The starting design is an 82-residue minibinder directed at a bacterial PIN domain-containing protein.

Target sequence: MRLVLDANEYIFGLGFFKKQSCESLLKFLIDNFPLHSVYICRTIMEEVRANLPLKEFHSFFKFIKIIATIDEDFLIPFELGAKYEIKGLKEADALIAAYTEWVGADVLVTENRHFLNRYRGLPFKVLTAEECLKLI

Starting binder sequence: MEVLSERRDSRGRRIFTVRLDAARVTITIEYDPDRRRSKISAPPGSPVRVRSRDGRRPQVVEIPSADDARAVRDFLRRVRRQ

In silico complex, binder last:
Amino acid sequence: MRLVLDANEYIFGLGFFKKQSCESLLKFLIDNFPLHSVYICRTIMEEVRANLPLKEFHSFFKFIKIIATIDEDFLIPFELGAKYEIKGLKEADALIAAYTEWVGADVLVTENRHFLNRYRGLPFKVLTAEECLKLI
Amino acid sequence: MEVLSERRDSRGRRIFTVRLDAARVTITIEYDPDRRRSKISAPPGSPVRVRSRDGRRPQVVEIPSADDARAVRDFLRRVRRQ
Repeated sequence: MRLVLDANEYIFGLGFFKKQSCESLLKFLIDNFPLHSVYICRTIMEEVRANLPLKEFHSFFKFIKIIATIDEDFLIPFELGAKYEIKGLKEADALIAAYTEWVGADVLVTENRHFLNRYRGLPFKVLTAEECLKLI
Repeated sequence: MEVLSERRDSRGRRIFTVRLDAARVTITIEYDPDRRRSKISAPPGSPVRVRSRDGRRPQVVEIPSADDARAVRDFLRRVRRQ
């Protein structure tokens, strides 16, 4: 499957205060590489950098260099930018949703379901790490 | 999309001049291999929109055509793999 992971998946999977589901998801993705394709953009990387200590961030960066396609530039067509900005999401969430559609992801993994429950007919599923593990 | 030229500056950055087919505009892409970061510039009045998101480095680049956007994305992915 094609996956985009929200920053909190990495922060709680690799950080000092861990969530077991996030940790298990990241372990599953590396252990089964290249079964699933992971996509990450600069917006997500910058949020992880702001929320991990330096040592854990270096581990994160090594991890994504192995398993992820890294889009360091945020490039989208007009229609996607407008689509998610009009839906009233916060700017960061709208950018992540637009990126998720832009890369043709099957799933956006996030712990914040409230922000995406407002959308009908999304071209991707929104799942927690726990739910994603049951699906993959 | 067509890459019209490539040069290196004195800092070792790769500077590309790129023609977008659908938008019919020429843009500049600067890639810094040391920082693994790009900067995209478009001419004034261009249909390509370049915005900063409360920071010096992160850009949001909106391209009118999905085909042009995809071509630029794929090009940058290739450049970064080198």

Nothing here has been tested in an assay: the structures and all effects on binding are computational predictions.

The binder's sixth strand lies alongside the target, with binder Val61 forming a backbone hydrogen bond to target Phe74 and resting against Leu75. Binder Glu62 and Arg49 meet target Phe78. From the binder's helix, Ala69, Arg70 and Arg73 contact target Trp102, and Val72 contacts Leu75. Salt bridges join binder Arg37, Arg53 and Arg77 to target Glu46, Glu91 and Asp71, respectively.

## Trial 1: position 64

Pro64→Ile leaves predicted binding essentially unchanged. The binder's loop proline has no consistent target contact, and isoleucine only grazes target Glu79. Elsewhere, binder Arg36 comes to lie against target Ile70. The new hydrophobic side chain apparently finds little to cover, and the starting design is kept.

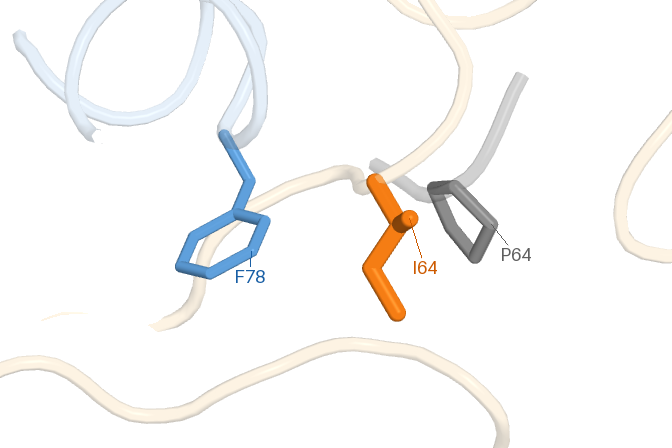
Pro64→Ile near target Phe78, with the old binder overlaid on the new pose; in the close-ups, old side chains are gray, new ones orange and target residues blue. Each close-up shows one of several predicted models, with close polar atoms joined by dashes; the text goes by what most predictions agree on, which may be fewer bonds.

## Trial 2: position 61

Val61→Glu is computed to be strongly unfavorable and is dropped. The valine pairs its backbone with target Phe74 and sets its side chain against Leu75, whereas the variant cannot be placed reliably. Glutamate probably brings a charge onto a nonpolar surface, and it is also less suited to a strand than valine.

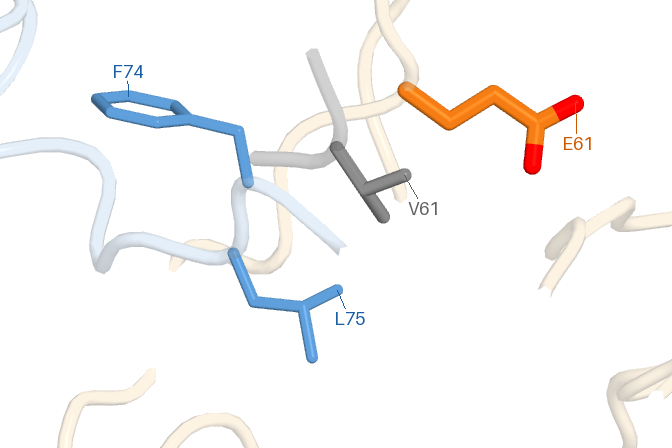
Val61→Glu beside target Phe74 and Leu75, with the variant overlaid on the earlier pose.

## Trial 3: positions 64 and 69

Pro64→Ser/Ala69→Ile gives a large predicted loss and is not kept. Binder Pro64 has no regular partner, while Ala69 in the helix touches target Trp102. The variant's position on the target is uncertain. Isoleucine may crowd the helix contact, or serine may loosen the loop, but the two effects cannot be separated.

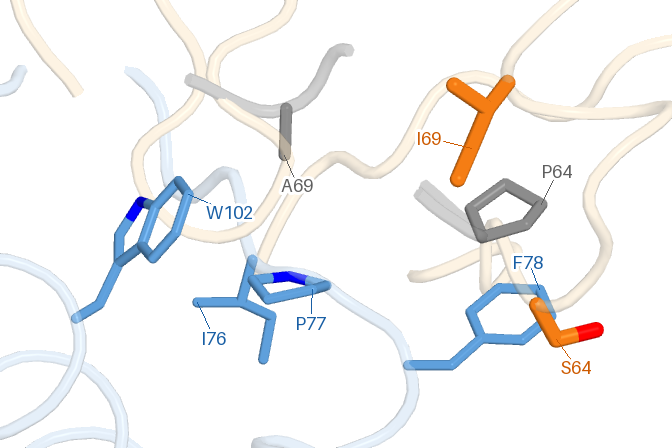
Pro64→Ser/Ala69→Ile, overlaid on the earlier pose, with target Ile76, Pro77, Phe78 and Trp102.

## Trial 4: position 35

Arg35→Trp is computed to be about neutral. The binder's loop arginine makes no lasting contact, whereas tryptophan lies against target Arg42, Met45 and Glu46, with a backbone hydrogen bond to Arg42. Binder Ala69 also reaches target Pro77. The contacts do not explain why this added surface brings no predicted benefit, and the starting design stays.

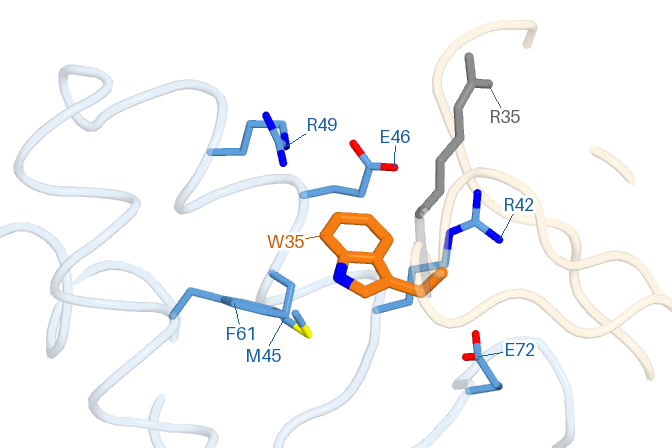
Arg35→Trp with target Arg42, Met45, Glu46, Arg49, Phe61 and Glu72, the old binder overlaid on the new pose.

## Trial 5: position 62

Glu62→Asp is predicted to impair binding and is discarded. Glutamate in the binder's sixth strand leans on target Phe78; with aspartate, no dependable pose emerges. Since the charge is the same, the likely causes are the shorter side chain, which offers the ring less nonpolar surface, and aspartate's poorer fit to strands.

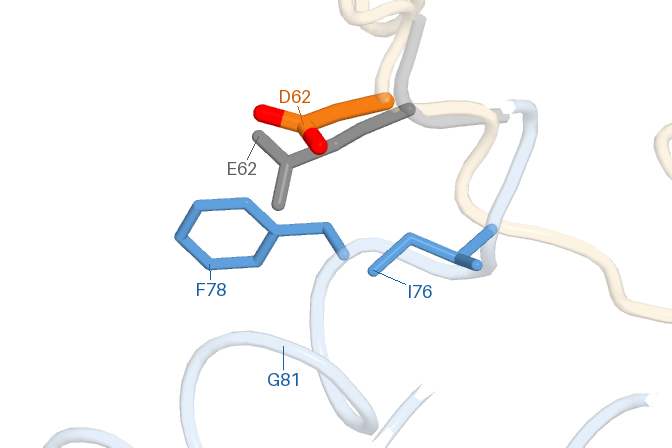
Glu62→Asp with target Ile76, Phe78 and Gly81.

## Trial 6: position 38

A predicted loss follows Ser38→Asp, so serine stays. This residue in the binder's fourth strand has no stable target contact in the starting design, and the variant's placement is unresolved. Target Glu72 and Asp73 are nearby, making repulsion between negative charges a plausible cause.

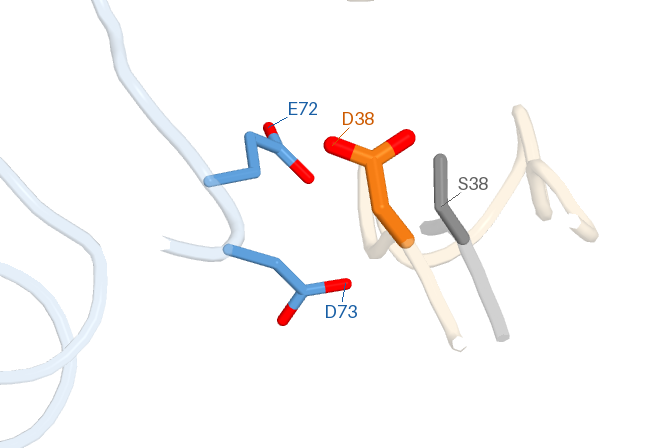
Ser38→Asp near target Glu72 and Asp73.

## Trial 7: positions 59 and 62

Gln59→Met/Glu62→Asp is computed to be unfavorable and is set aside. Binder Gln59 only brushes target Phe74, while its strand neighbor Glu62 contacts Phe78. The variant has no well-defined pose. Asp62 alone already gives a predicted loss, so methionine evidently fails to rescue it, though its own effect is unknown.

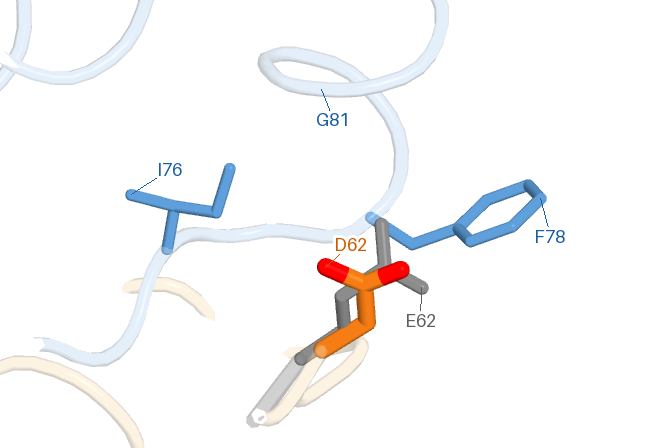
Glu62→Asp, from the double substitution, with target Ile76, Phe78 and Gly81.

## Trial 8: position 63

Ile63→Pro is predicted to impair binding severely and is rejected. The binder's isoleucine runs in light contact along target Leu75, Ile76, Pro77 and Phe78, and the proline variant cannot be positioned with confidence. Proline lacks an amide hydrogen and restricts the backbone, so it probably disrupts the strand edge facing the target.

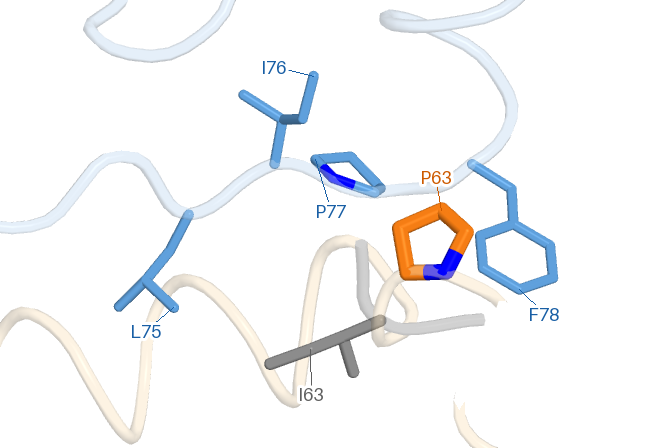
Ile63→Pro along target Leu75, Ile76, Pro77 and Phe78, with the variant overlaid on the earlier pose.

## Trial 9: positions 72 and 80

Val72→Tyr/Arg80→Asn produces a predicted loss and is not carried forward. In the binder's helix, Val72 meets target Leu75, and Arg80 skims Ile70, Asp71 and Glu72. The variant's pose is uncertain. Tyrosine may be too bulky, and asparagine removes a positive charge beside an acidic patch; either could be responsible.

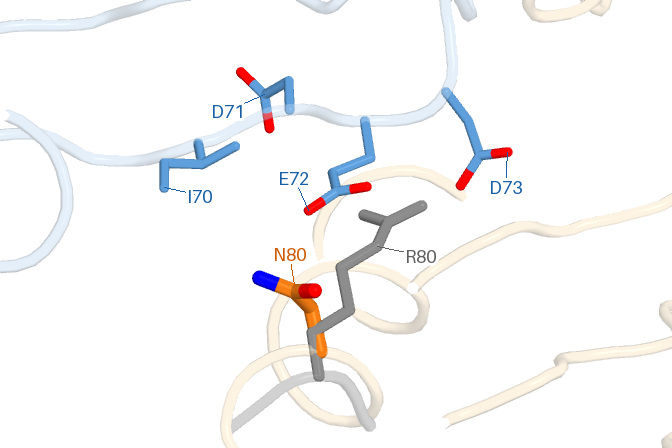
Arg80→Asn near target Ile70, Asp71, Glu72 and Asp73, with the variant overlaid on the earlier pose.

## Trial 10: position 70

Arg70→Ile is computed to be unfavorable, and arginine is retained. It extends from the binder's helix onto target Trp102, while the variant yields no trustworthy placement. A long, positively charged side chain can lie along an aromatic ring in a way that short, branched isoleucine probably cannot.

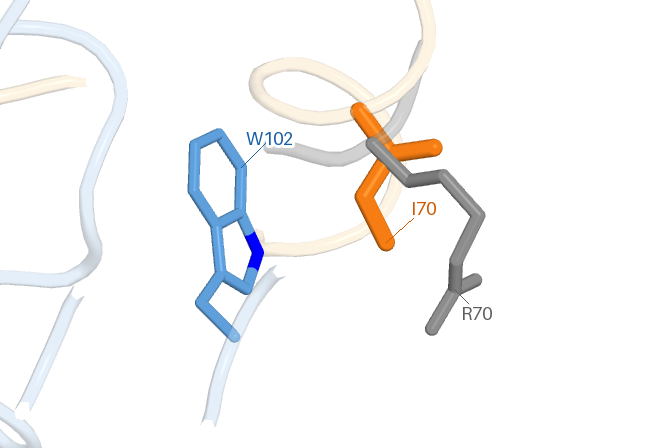
Arg70→Ile beside target Trp102.

## Trial 11: position 69

Ala69→Phe is predicted to impair binding and is dropped. The small binder alanine touches target Trp102, and phenylalanine leaves the pose undetermined. The space between the binder's helix and the target is probably too tight for an aromatic ring.

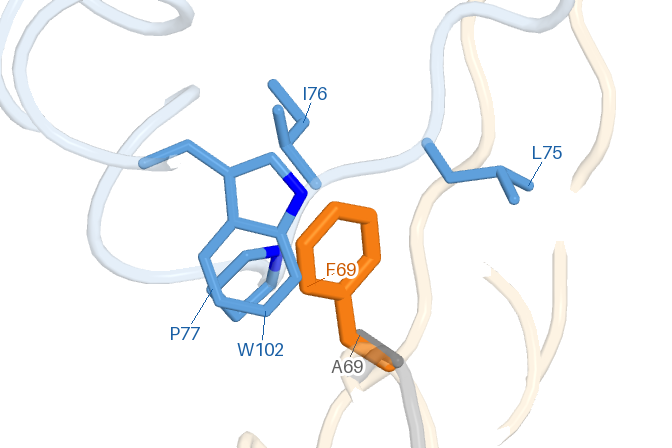
Ala69→Phe with target Leu75, Ile76, Pro77 and Trp102, the variant overlaid on the earlier pose.

## Trial 12: position 69

Ala69→Val gives a large predicted gain and becomes the best design so far. Where alanine reaches only target Trp102, valine also contacts Leu75, Ile76 and Pro77. It appears to fill a small hydrophobic pocket that phenylalanine would overfill. Isoleucine may also be too large, although it was tried only together with Ser64.

The surrounding interface adjusts. Binder Pro58 now meets target Glu46, Glu62 meets Ile76, and Ala66 meets Trp102. Binder Arg36 loses its backbone hydrogen bond to target Arg42, Arg73 eases away from Trp102, and Arg77 leaves Thr69.

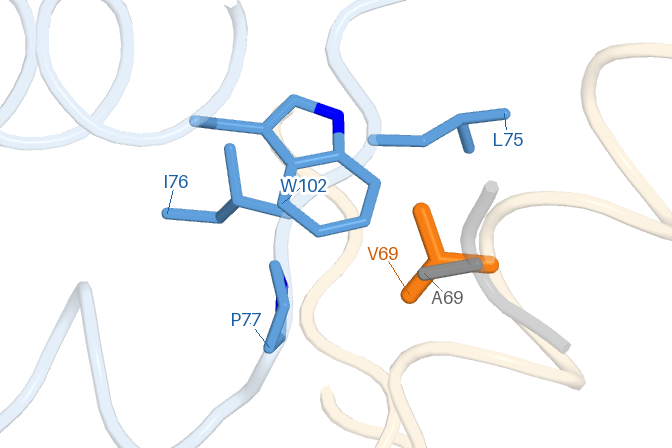
Ala69→Val among target Leu75, Ile76, Pro77 and Trp102.

## Trial 13: positions 60 and 64

Made on the Val69 design, Val60→Ile/Pro64→Arg is computed to be strongly unfavorable and is discarded. Binder Val60 in the sixth strand sits against target Phe74 and Leu95, while Pro64 just reaches Phe78. No reliable pose is found for the variant. Isoleucine adds bulk and arginine adds charge and loop flexibility, but this trial cannot assign the loss to either.

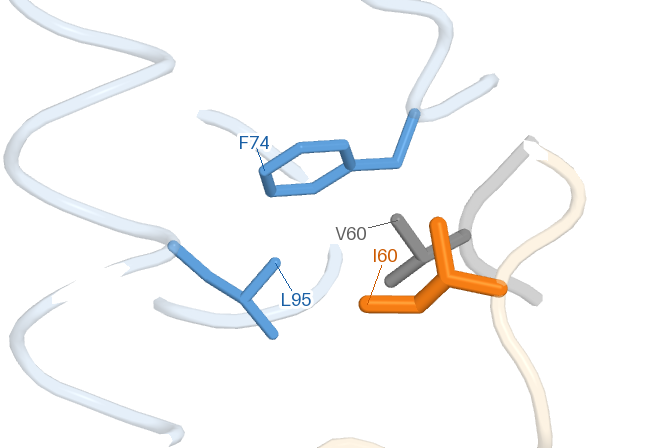
Val60→Ile beside target Phe74 and Leu95, with the variant overlaid on the earlier pose.

## Trial 14: positions 60 and 69

Val60→Tyr/Val69→Ala brings a large predicted loss and is not kept. Binder position 60 moves from target Phe74 and Leu95 to Ile76 and Phe78, and alanine at 69 retains only Trp102. The whole pose shifts: binder Pro58 leaves target Arg42 and Glu46, and Ser38 exchanges a hydrogen bond to Asp73 for contact with Glu72. Binder Arg36 and Ile40 pick up target Phe61 and Phe74, respectively.

Undoing Val69 probably accounts for much of the loss. Tyrosine may also be too large for the site that valine occupies at position 60.

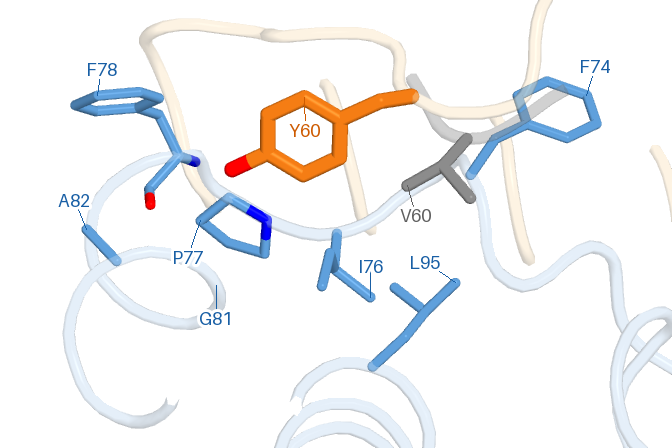
Val60→Tyr with target Phe74, Ile76, Pro77, Phe78, Gly81, Ala82 and Leu95.

## Trial 15: positions 58 and 60

Pro58→Leu/Val60→Ile is predicted to improve binding, and both substitutions join Val69 in the best design so far. In the binder's sixth strand, Pro58 contacts target Arg42 and Glu46, whereas leucine contacts Arg42 and Thr43. Isoleucine keeps valine's partners, target Phe74 and Leu95.

Leucine may relax the strand backbone, and isoleucine may cover the hydrophobic patch more fully, but neither is tested alone. That Ile60 is tolerated here makes Arg64 the likelier source of the loss in trial 13.

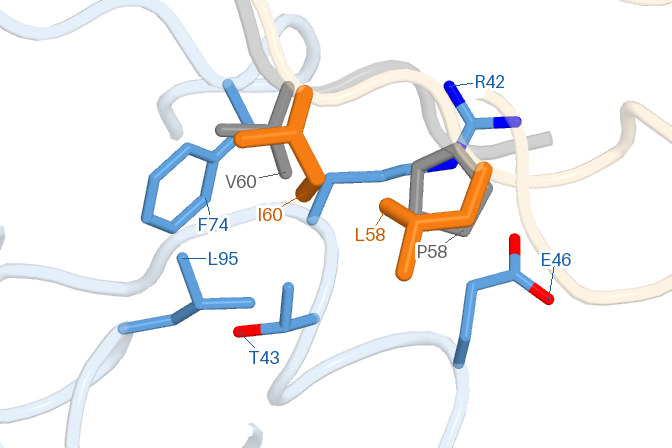
Pro58→Leu/Val60→Ile with target Arg42, Thr43, Glu46, Phe74 and Leu95.

## Trial 16: positions 36 and 61

Arg36→Gly/Val61→Ile is computed to be highly unfavorable and is rejected. Binder Arg36 lightly touches target Arg42 and Glu72, and glycine keeps only the slight contact with Arg42. Ile61, like valine, hydrogen-bonds through its backbone to target Phe74 and Ile76 and rests on Leu75. These small changes do not explain so large a loss. Glycine might destabilize the fourth strand, or isoleucine might fit less well.

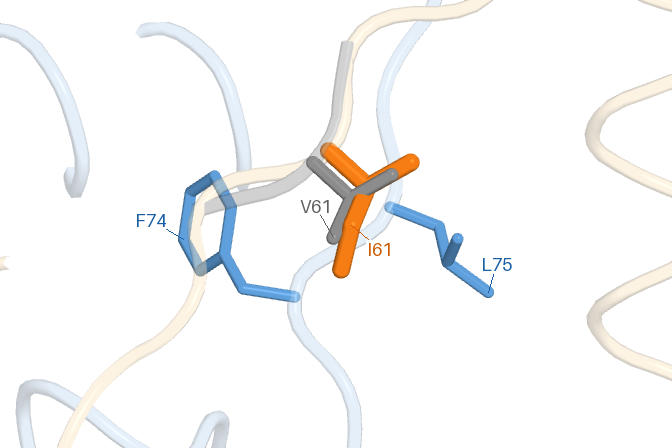
Val61→Ile beside target Phe74 and Leu75.

## Trial 17: positions 49 and 73

Arg49→Lys/Arg73→Lys results in a predicted loss, so both arginines stay. Lys49 in the binder's fifth strand preserves the contact with target Phe78. In the helix, Lys73 replaces arginine's light contacts with target Asp71, Leu75 and Trp102 with a salt bridge to Asp71. The contacts give no clear reason for the loss, though arginine's flat guanidinium group may suit the aromatic neighbors better.

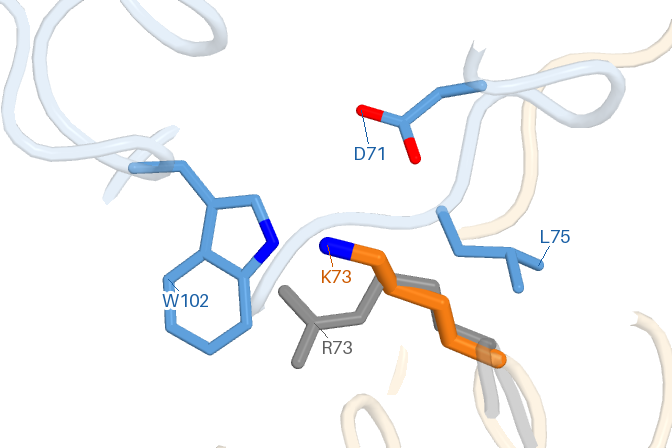
Arg73→Lys with target Asp71, Leu75 and Trp102.

## Final design

The best design overall is that of trial 15, carrying Pro58→Leu/Val60→Ile/Ala69→Val. It shows a large predicted gain over the start, and its interface is modelled with confidence.

Final binder sequence: MEVLSERRDSRGRRIFTVRLDAARVTITIEYDPDRRRSKISAPPGSPVRVRSRDGRRLQIVEIPSADDVRAVRDFLRRVRRQ

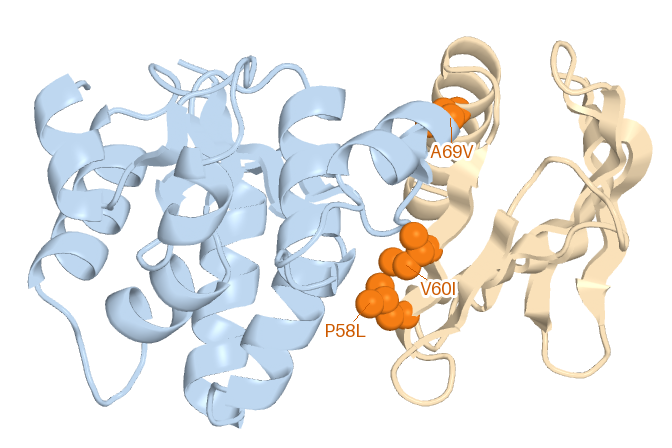
The final complex, with the target in pale blue, the binder in pale orange and the side chains that differ from the start as orange spheres.

## What this target wants from a binder

The predictions favor a binder strand paired with the target segment from Phe74 to Phe78. Binder Val61 makes backbone hydrogen bonds to target Phe74 and Ile76, and Ile63 to Ile76 and Phe78. Preferred side chains along this strand are mostly aliphatic: leucine at 58 against target Arg42 and Thr43, isoleucine at 60 against Phe74 and Leu95 (these two supported only as a pair), and valine at 61 against Leu75. Position 62 favors glutamate over aspartate beside target Ile76 and Phe78.

In the binder's helix, the clearest predicted gain comes from a compact hydrophobic residue, valine, at position 69, between target Leu75, Ile76, Pro77 and Trp102. Binder Ala66 and Arg70 also cover Trp102, and Val72 covers Leu75. Around this core, binder Arg37 pairs with target Glu46, Arg51 and Arg53 with Glu91, Arg77 with Asp71, and Arg80 with Asp73, which also hydrogen-bonds to binder Ser38.

The predictions disfavor acidic residues at binder positions 38 and 61, proline at 63, phenylalanine at 69 and isoleucine at 70. Tyrosine at 60 or 72 is suspect, though each was tried only in combination. Hydrophobic substitutions at loop positions 35 and 64 bring no computed benefit, so a close fit in the core appears to matter more than added contact at the rim.